Engineer: The target is peptidoglycan-recognition protein SD-like isoform X3 from Macrosteles quadrilineatus, possibly just one domain of it, and the binder is a nanobody.

Target sequence: MPQQKIPPEVNVISRTEWGALPPRGDVEPVTHPLEKVFITMDTASHPCYDKETCLGIVADLQKRHMTNDGAPDIRYNFLVGGDGNVYEGRGWHQKPQLAKEEKYFEDKSLDIAYIGTYEEDEEHLPVWELADVVYALMRDGERMNYLIFNEKHFTIQ

Starting nanobody: QVQLVESGGGSVQAGGSLRLSCAASGSTSSIKAMGWFRQAPGKEREGVAALTTKGGRTYYADSVKGRFTVSLDNAKNTVYLQMNSLKPEDTALYYCAAISSELLISRTGGFFDYWGQGTQVTVSA

Here is the predicted structure of the unmutated complex.
């Protein structure tokens, strides 16, 4: 019987690997464990289906957030590409920059963004597989005591 | 709150068919997807099939593609799993589950908010 494969650990592409610029100023830290997770779809990005393309999109996002939004860094803690990789944004230890309506939650939240518009496309993106990557990331955070993984505190944007 | 009640399980010989039903009741307007999971003794729970309530997009485990069909009757808030060409390895307790996000339909079921009690499917050689 074929076994459903869940990777033992998620593959996280570091800021160094995607060529992150240093933040402009201090990004405030969080106190662990985090109690809330936002799942965001970054509609300003095109979807990407290979690492090289995703690397470029993440680097461009950081620049746009710092330039256009006045943010000190890319706004998300982590990003998930259609290539199945996680891209390190602000990481586990820094506050995300949430939408204005959600700003109250920044000091207790993790923000994980899908790269690109979530519209199902028969050629690409089985959400079913990307959700597994998000789940694996959150299990890693729970194991490291960075996150309380509780369905009741899970929020979706 | 949402309640999920499965029915339609039973015993069948290999090659046979079964149709599972899962009726949802309660505060169902927030449900964005429903799915079927199964767990055999000594094994981890695995996703079988799922369906979004808007747009009707479907997902299937590789082991059931072409044999199983998930469908939804919105008027009855009922999701179905038509299981054809059943094999002994399909023997398991089948759970209906529901989730409030299309983005988190995971094959492990780890994000699913609501779960039924399960219905047994047994396929004899």
């Amino acid at each position: 019987m074929p076994q459903q494969k869940i990777p033992p650990e998620v593959n996280v592409i570091s800021r160094t690997e995607w060529g992150a610029l240093p933040p402009r100023g201090d990004v405030e830290p969080v106190t662990h464990p985090l109690e809330k997770v936002f799942i965001t779809m970054d509609t300003a990005s095109h979807p990407c289906y290979d690492k090289e393309t995703c690397l470029g999109i993440v680097a461009d996002l950081q620049k746009r957030h710092m330039t256009n939004d006045g943010a000190p860094d890319i706004r998300y803690n982590f990003l998930v590409g259609g290539d199945g990789n996680v891209y390190e944004g602000r990481g586990w230890h820094q506050k995300p920059q949430l939408a204005k309506e959600e700003k109250y939650f920044e000091d207790k939240s993790l923000d994980i963004a899908y790269i690109g518009t979530y519209e199902e496309d028969e050629e690409h993106l089985p959400v079913w597989e990307l959700a597994d990557v998000v789940y694996a990331l959150m299990r890693d955070g729970e194991r490291m005591n960075y996150l309380i993984f509780n369905e009741k505190h899970f929020t979706i944007q | 709150q949402v309640q999920l009640v499965e029915s339609g399980g039973g015993s069948v010989q290999a090659g046979g068919s079964l149709r599972l039903s899962c009726a949802a009741s309660g505060s169902t307007s927030s449900i964005k997807a429903m799915g079927w999971f199964r767990q055999a003794p000594g094994k981890e729970r695995e996703g079988v099939a799922a369906l979004t309530t808007k747009g009707g997009r479907t997902y299937y485990a590789d082991s059931v593609k072409g044999r199983f069909t998930v469908s939804l009757d919105n008027a009855k808030n009922t999701v179905y799993l038509q299981m054809n060409s059943l094999k002994p390895e399909d023997t398991a307790l089948y759970y209906c589950a529901a989730i409030s996000s299309e983005l988190l339909i995971s094959r492990t079921g780890g994000f699913f908010d609501y779960w039924g009690q399960g219905t047994q499917v047994t396929v004899s050689a």

Where is the site?

Analyst: It spans the target's helical residues from V127 to M138, strand residues including I39, Y114 and I156, and an acidic loop around E120. The nanobody engages it mainly through CDR3, with help from CDR2. Numbering is sequential along each chain, with no antibody scheme. Every structure and outcome here is a computed prediction, not a laboratory measurement.

Engineer: Each step builds on the best design so far, the reference. What comes of S101->N + E102->Y + T108->S, all in CDR3?

Analyst: It outperforms the start in silico and becomes the reference. Where E102 only grazes the target's V127, Y102 lies against target residues E119, E120 and L125 and hydrogen-bonds to the Y118 backbone. N101 trades the target's I156 for F154, and S108 stays on its Y135. Removing a negative charge near an acidic loop plausibly helps, though no replacement is isolated.

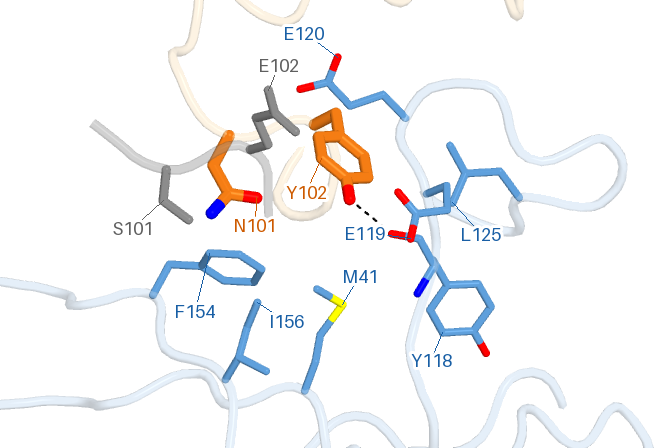
E102->Y and S101->N near target Y118, E120 and F154, with old side chains gray, new ones orange and target residues blue. Only one of the repeated predictions is pictured each time, with dashes for its possible hydrogen bonds; only those that persist from model to model count as bonds in the text.

Engineer: What about R107->K in CDR3?

Analyst: Predicted affinity is higher, so K107 is carried forward. Arginine's salt bridge to target D132 goes, but the backbone hydrogen bond to that residue stays, and a backbone-to-backbone bond forms with target W128. The binder's A50 and I105 also settle against W128. The slimmer lysine may let the loop sit better on the helix.

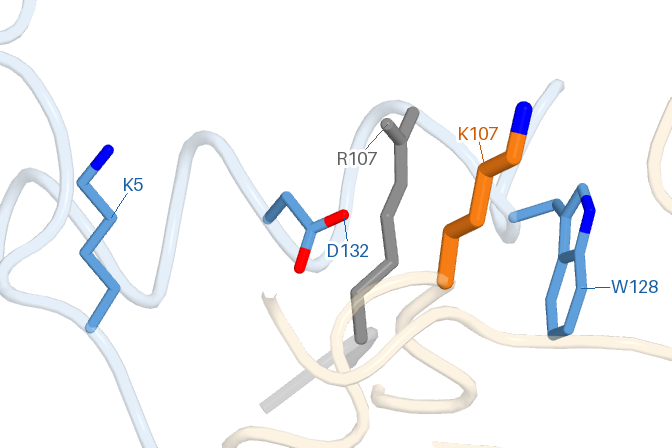
R107->K beside target W128 and D132.

Engineer: And Y59->L + S106->Y + G110->N, across CDR2 and CDR3?

Analyst: The modelled interaction gets much weaker, and the reference stands. In the reference, Y59 rests on target W128, S106 sits against target A131, and G110 skims target Q4 and Y135. The variant has no reliable placement, so crowding by the new tyrosine is only a guess.

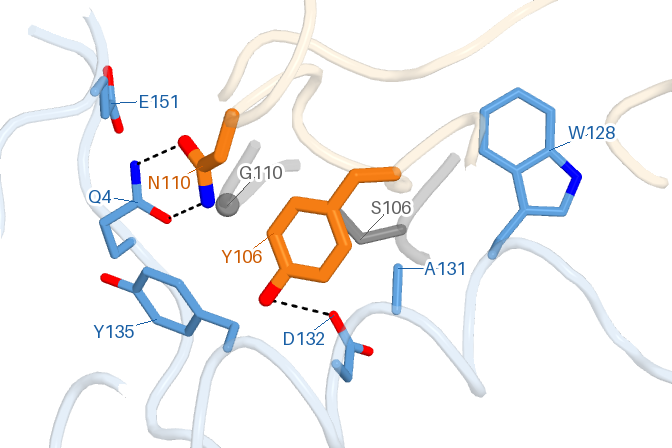
S106->Y and G110->N near target A131, D132 and Y135.

Engineer: How does F111->V in CDR3 fare?

Analyst: It underperforms in silico and is dropped. F111 covers the target's V134, Y135, M138 and I156. Valine keeps only Y135 of these, touching target F149 and F154 instead. It is probably too small to fill this hydrophobic patch.

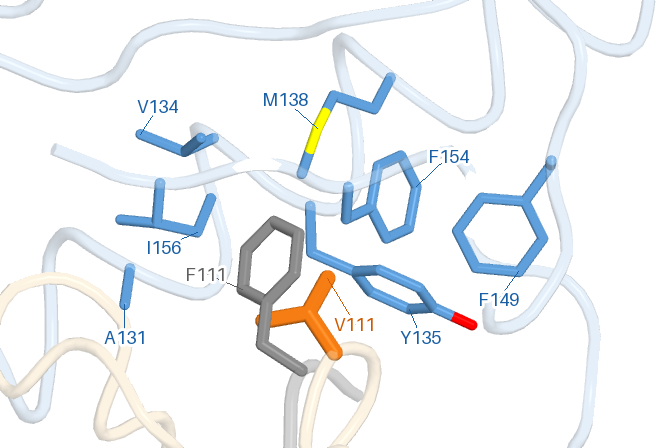
F111->V among target V134, Y135, M138 and F149.

Engineer: Suppose the step is R57->K + Y59->L + F111->Y, in CDR2 and CDR3?

Analyst: Predicted affinity is far lower, so none is kept. The nanobody shifts: L59 loses target W128, while K57 moves onto it from the edge of the acidic loop. Y111 holds target Y135 but leaves V134, M138 and I156 for F149, K152 and H153. Its hydroxyl may suit the hydrophobic patch poorly, but the CDR2 replacements could matter as much.

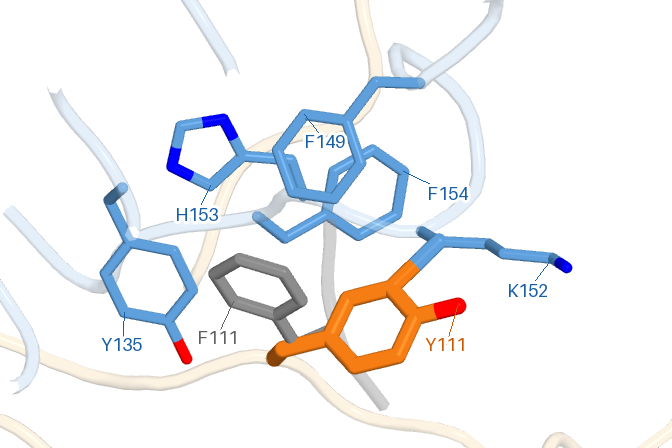
F111->Y near target Y135, F149, K152 and H153, with the designs overlaid.

Engineer: What does L103->F do in CDR3?

Analyst: The modelled interaction gets weaker, and leucine stays. Both residues touch target M41 and bond through their backbone to target Y114, but phenylalanine exchanges the target's I39 for I156. A rigid ring may fit less well beside I39 than a flexible chain.

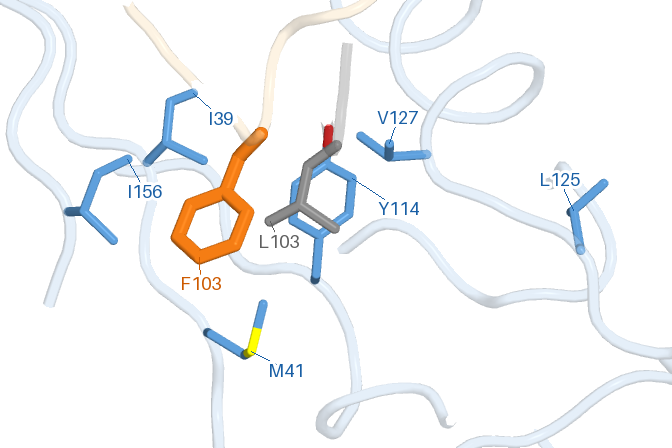
L103->F with target I39, M41, Y114 and I156.

Engineer: And next door, L104->Y?

Analyst: That underperforms by a wide margin in silico and is discarded. L104 rests on target I39, whereas tyrosine turns to target F154 and I156. The binder's L103 loses I39 too, and framework residues E44 and R45 lose contacts with the target's N-terminus. The bulkier side chain seems to disturb packing well beyond itself.

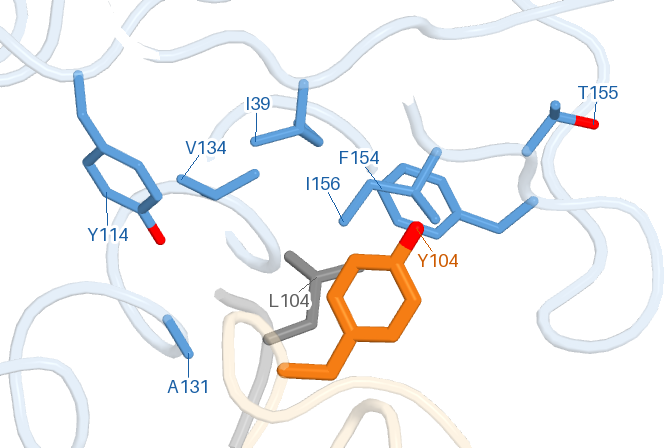
L104->Y near target I39, F154 and I156.

Engineer: What if it comes within T52->Y + L104->Y + K107->V?

Analyst: Predicted affinity is again far lower, leaving the reference unchanged. Position 52, in CDR2, makes no lasting contact either way. Y104 does reach target I39 here, but the pose moves and the binder's L103 loses target M41 and Y114. V107 keeps the backbone bond to target W128 and loses the one to D132. Y104 is a likely contributor, given its effect alone.

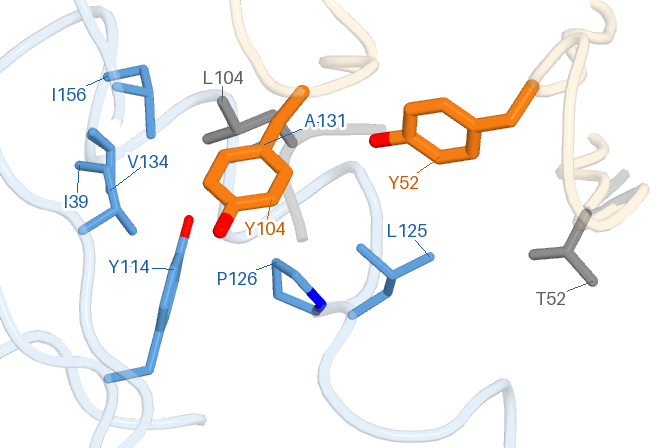
L104->Y and T52->Y, shown with target I39, Y114 and A131.

Engineer: How about S106->R by itself?

Analyst: The modelled interaction becomes far weaker, so serine remains. S106 lies against the target's A131, and with arginine no dependable complex emerges. Although the acidic target residue D132 is nearby, I infer that there is too little room for a long side chain.

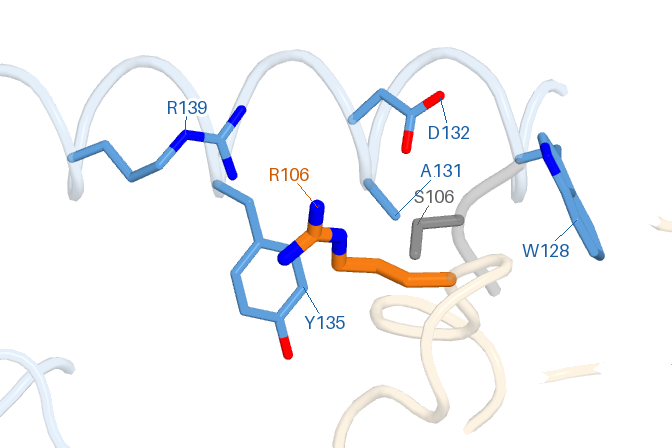
S106->R beside target W128, A131 and D132.

Engineer: What follows from I105->M in CDR3?

Analyst: Predicted affinity is essentially unchanged, and the reference keeps isoleucine. Methionine touches target V127 in place of W128. The binder's R57 and Y59 gain hydrogen bonds to the target's loop backbone, while its L103 loses target I39. These changes may roughly cancel.

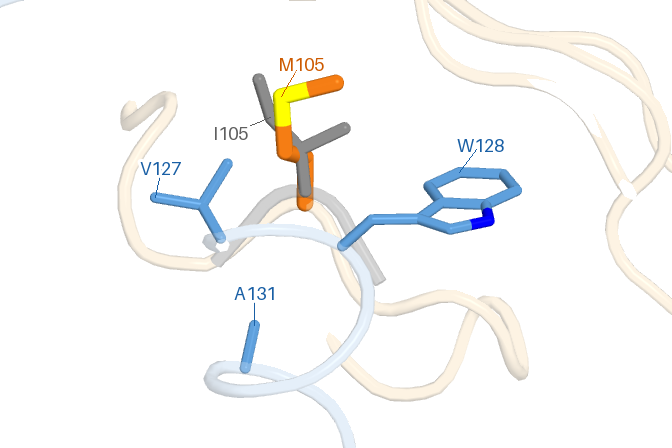
I105->M near target V127, W128 and A131.

Engineer: And K107->V + S108->T + F111->L, all in CDR3?

Analyst: It underperforms heavily in silico and is set aside. In the reference, K107 and S108 hydrogen-bond to target D132, and F111 fills the hydrophobic patch. The variant cannot be placed with confidence, so contacts cannot show which replacement is responsible.

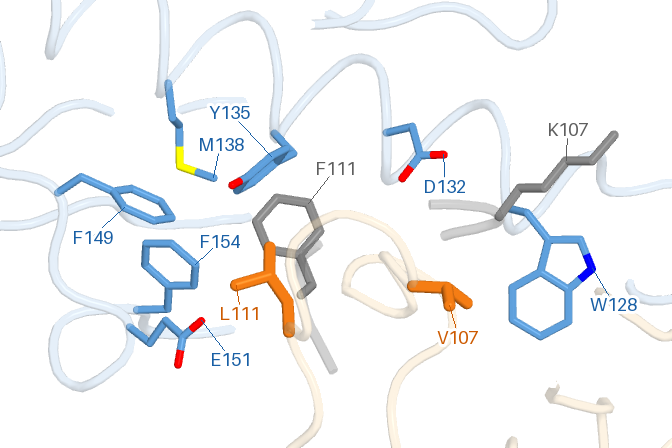
F111->L and K107->V with target W128, D132, Y135 and M138.

Engineer: What happens with L103->R + G110->N in the same loop?

Analyst: The modelled interaction gets stronger, and this becomes the reference. R103 preserves leucine's contacts with target I39, M41 and Y114 and adds a hydrogen bond to the I39 backbone. N110 leans on target Y135, which glycine hardly reaches, and the binder's K107 gains a salt bridge to target E129. Arginine's flexible stem may pack like leucine while offering a polar tip, but the credit belongs to the pair.

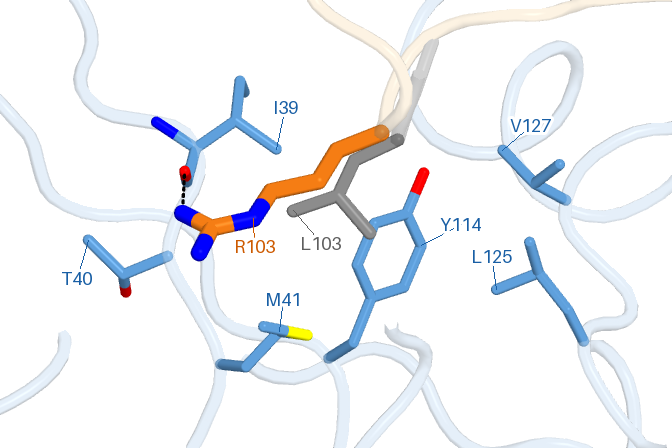
L103->R among target I39, M41 and Y114.

Engineer: What is the effect of Y102->G?

Analyst: Predicted affinity is lower, so tyrosine is retained. Y102 lies on target E120, while glycine merely brushes target F154 and I156. The nanobody repositions, and its R103 loses target I39 and M41. The tyrosine probably braces CDR3, and glycine's flexibility may loosen it further.

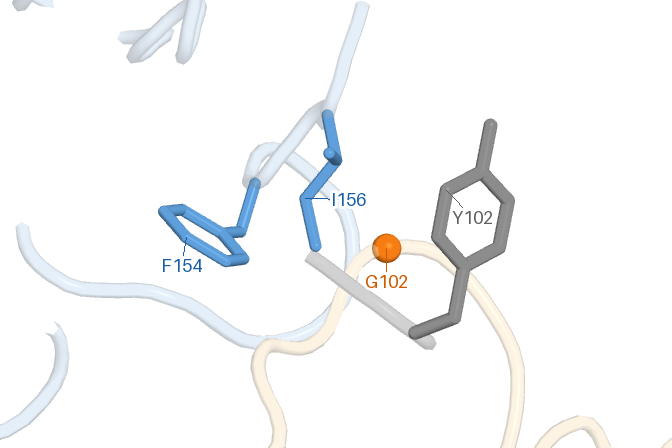
Y102->G near target F154 and I156, with the designs overlaid.

Engineer: How does R57->K + S106->I + N110->R turn out?

Analyst: It falls far below the reference in predicted affinity and is not adopted. In the reference, R57 hydrogen-bonds to the target's E123 backbone, S106 meets its A131 and N110 its Y135. The variant has no trustworthy pose to compare. Crowding at 106 would fit the earlier steps, though it is not isolated here.

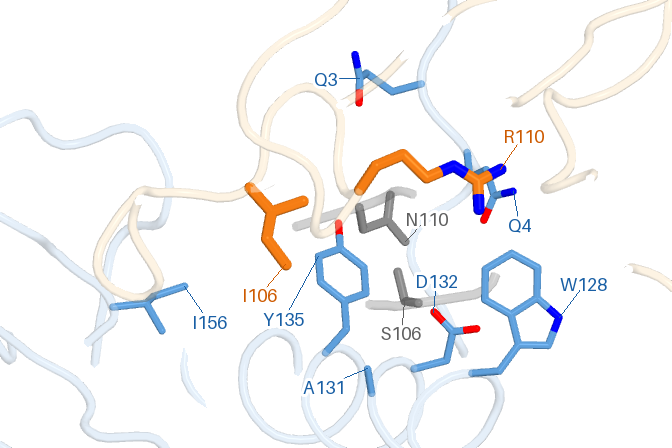
S106->I and N110->R near target A131, D132 and Y135, with the designs overlaid.

Engineer: And Y102->R + S108->A + F111->P in CDR3?

Analyst: The modelled interaction is much weaker, and the reference holds. The step removes the ring on target E120, the hydroxyl beside target D132 and the ring in the hydrophobic patch, and proline also constrains the backbone. With no credible pose, these possible causes cannot be separated.

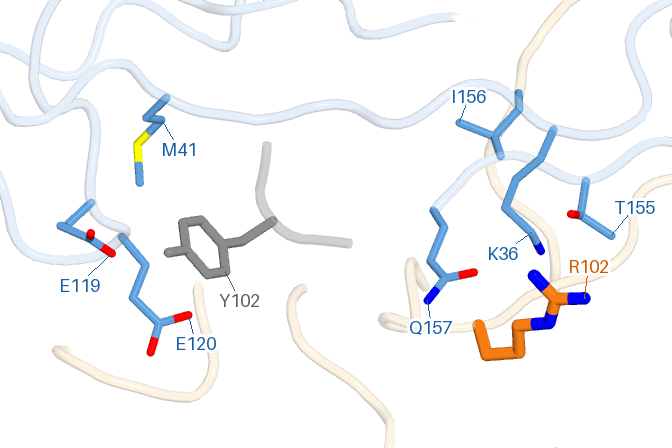
Y102->R near target E119 and E120, with the designs overlaid.

Engineer: Which design is best overall?

Analyst: The one carrying S101->N + E102->Y + L103->R + R107->K + T108->S + G110->N. It far outperforms the start in silico, and its interface is confidently predicted.

Final nanobody: QVQLVESGGGSVQAGGSLRLSCAASGSTSSIKAMGWFRQAPGKEREGVAALTTKGGRTYYADSVKGRFTVSLDNAKNTVYLQMNSLKPEDTALYYCAAISNYRLISKSGNFFDYWGQGTQVTVSA

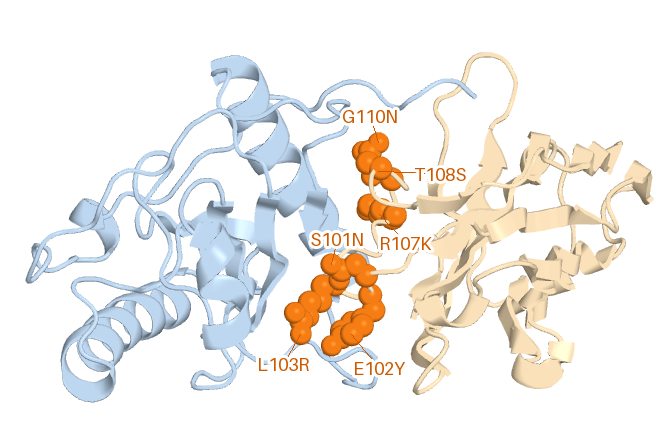
The whole final complex, with the target pale blue, the binder pale orange and side chains that differ from the start as orange spheres.

Engineer: So what does this target want from a binder?

Analyst: The predictions favor a CDR3 that bridges the target's helix, strands and acidic loop. That means phenylalanine at 111 on target V134, Y135 and M138, leucine at 104 on target I39, and tyrosine at 102 against target E120. At 103 they favor a flexible chain reaching target I39 and M41, with arginine doing best in the company of N110. Along the helix, they favor a small serine at 106 and lysine at 107, while S108 hydrogen-bonds to target D132 and CDR2's Y59 covers target V127 and W128. Position 105 accepts isoleucine or methionine.

They argue against bulk at 106, phenylalanine at 103, tyrosine at 104, glycine at 102 and valine at 111. Every other departure from F111 also fares poorly, though only combinations speak to those.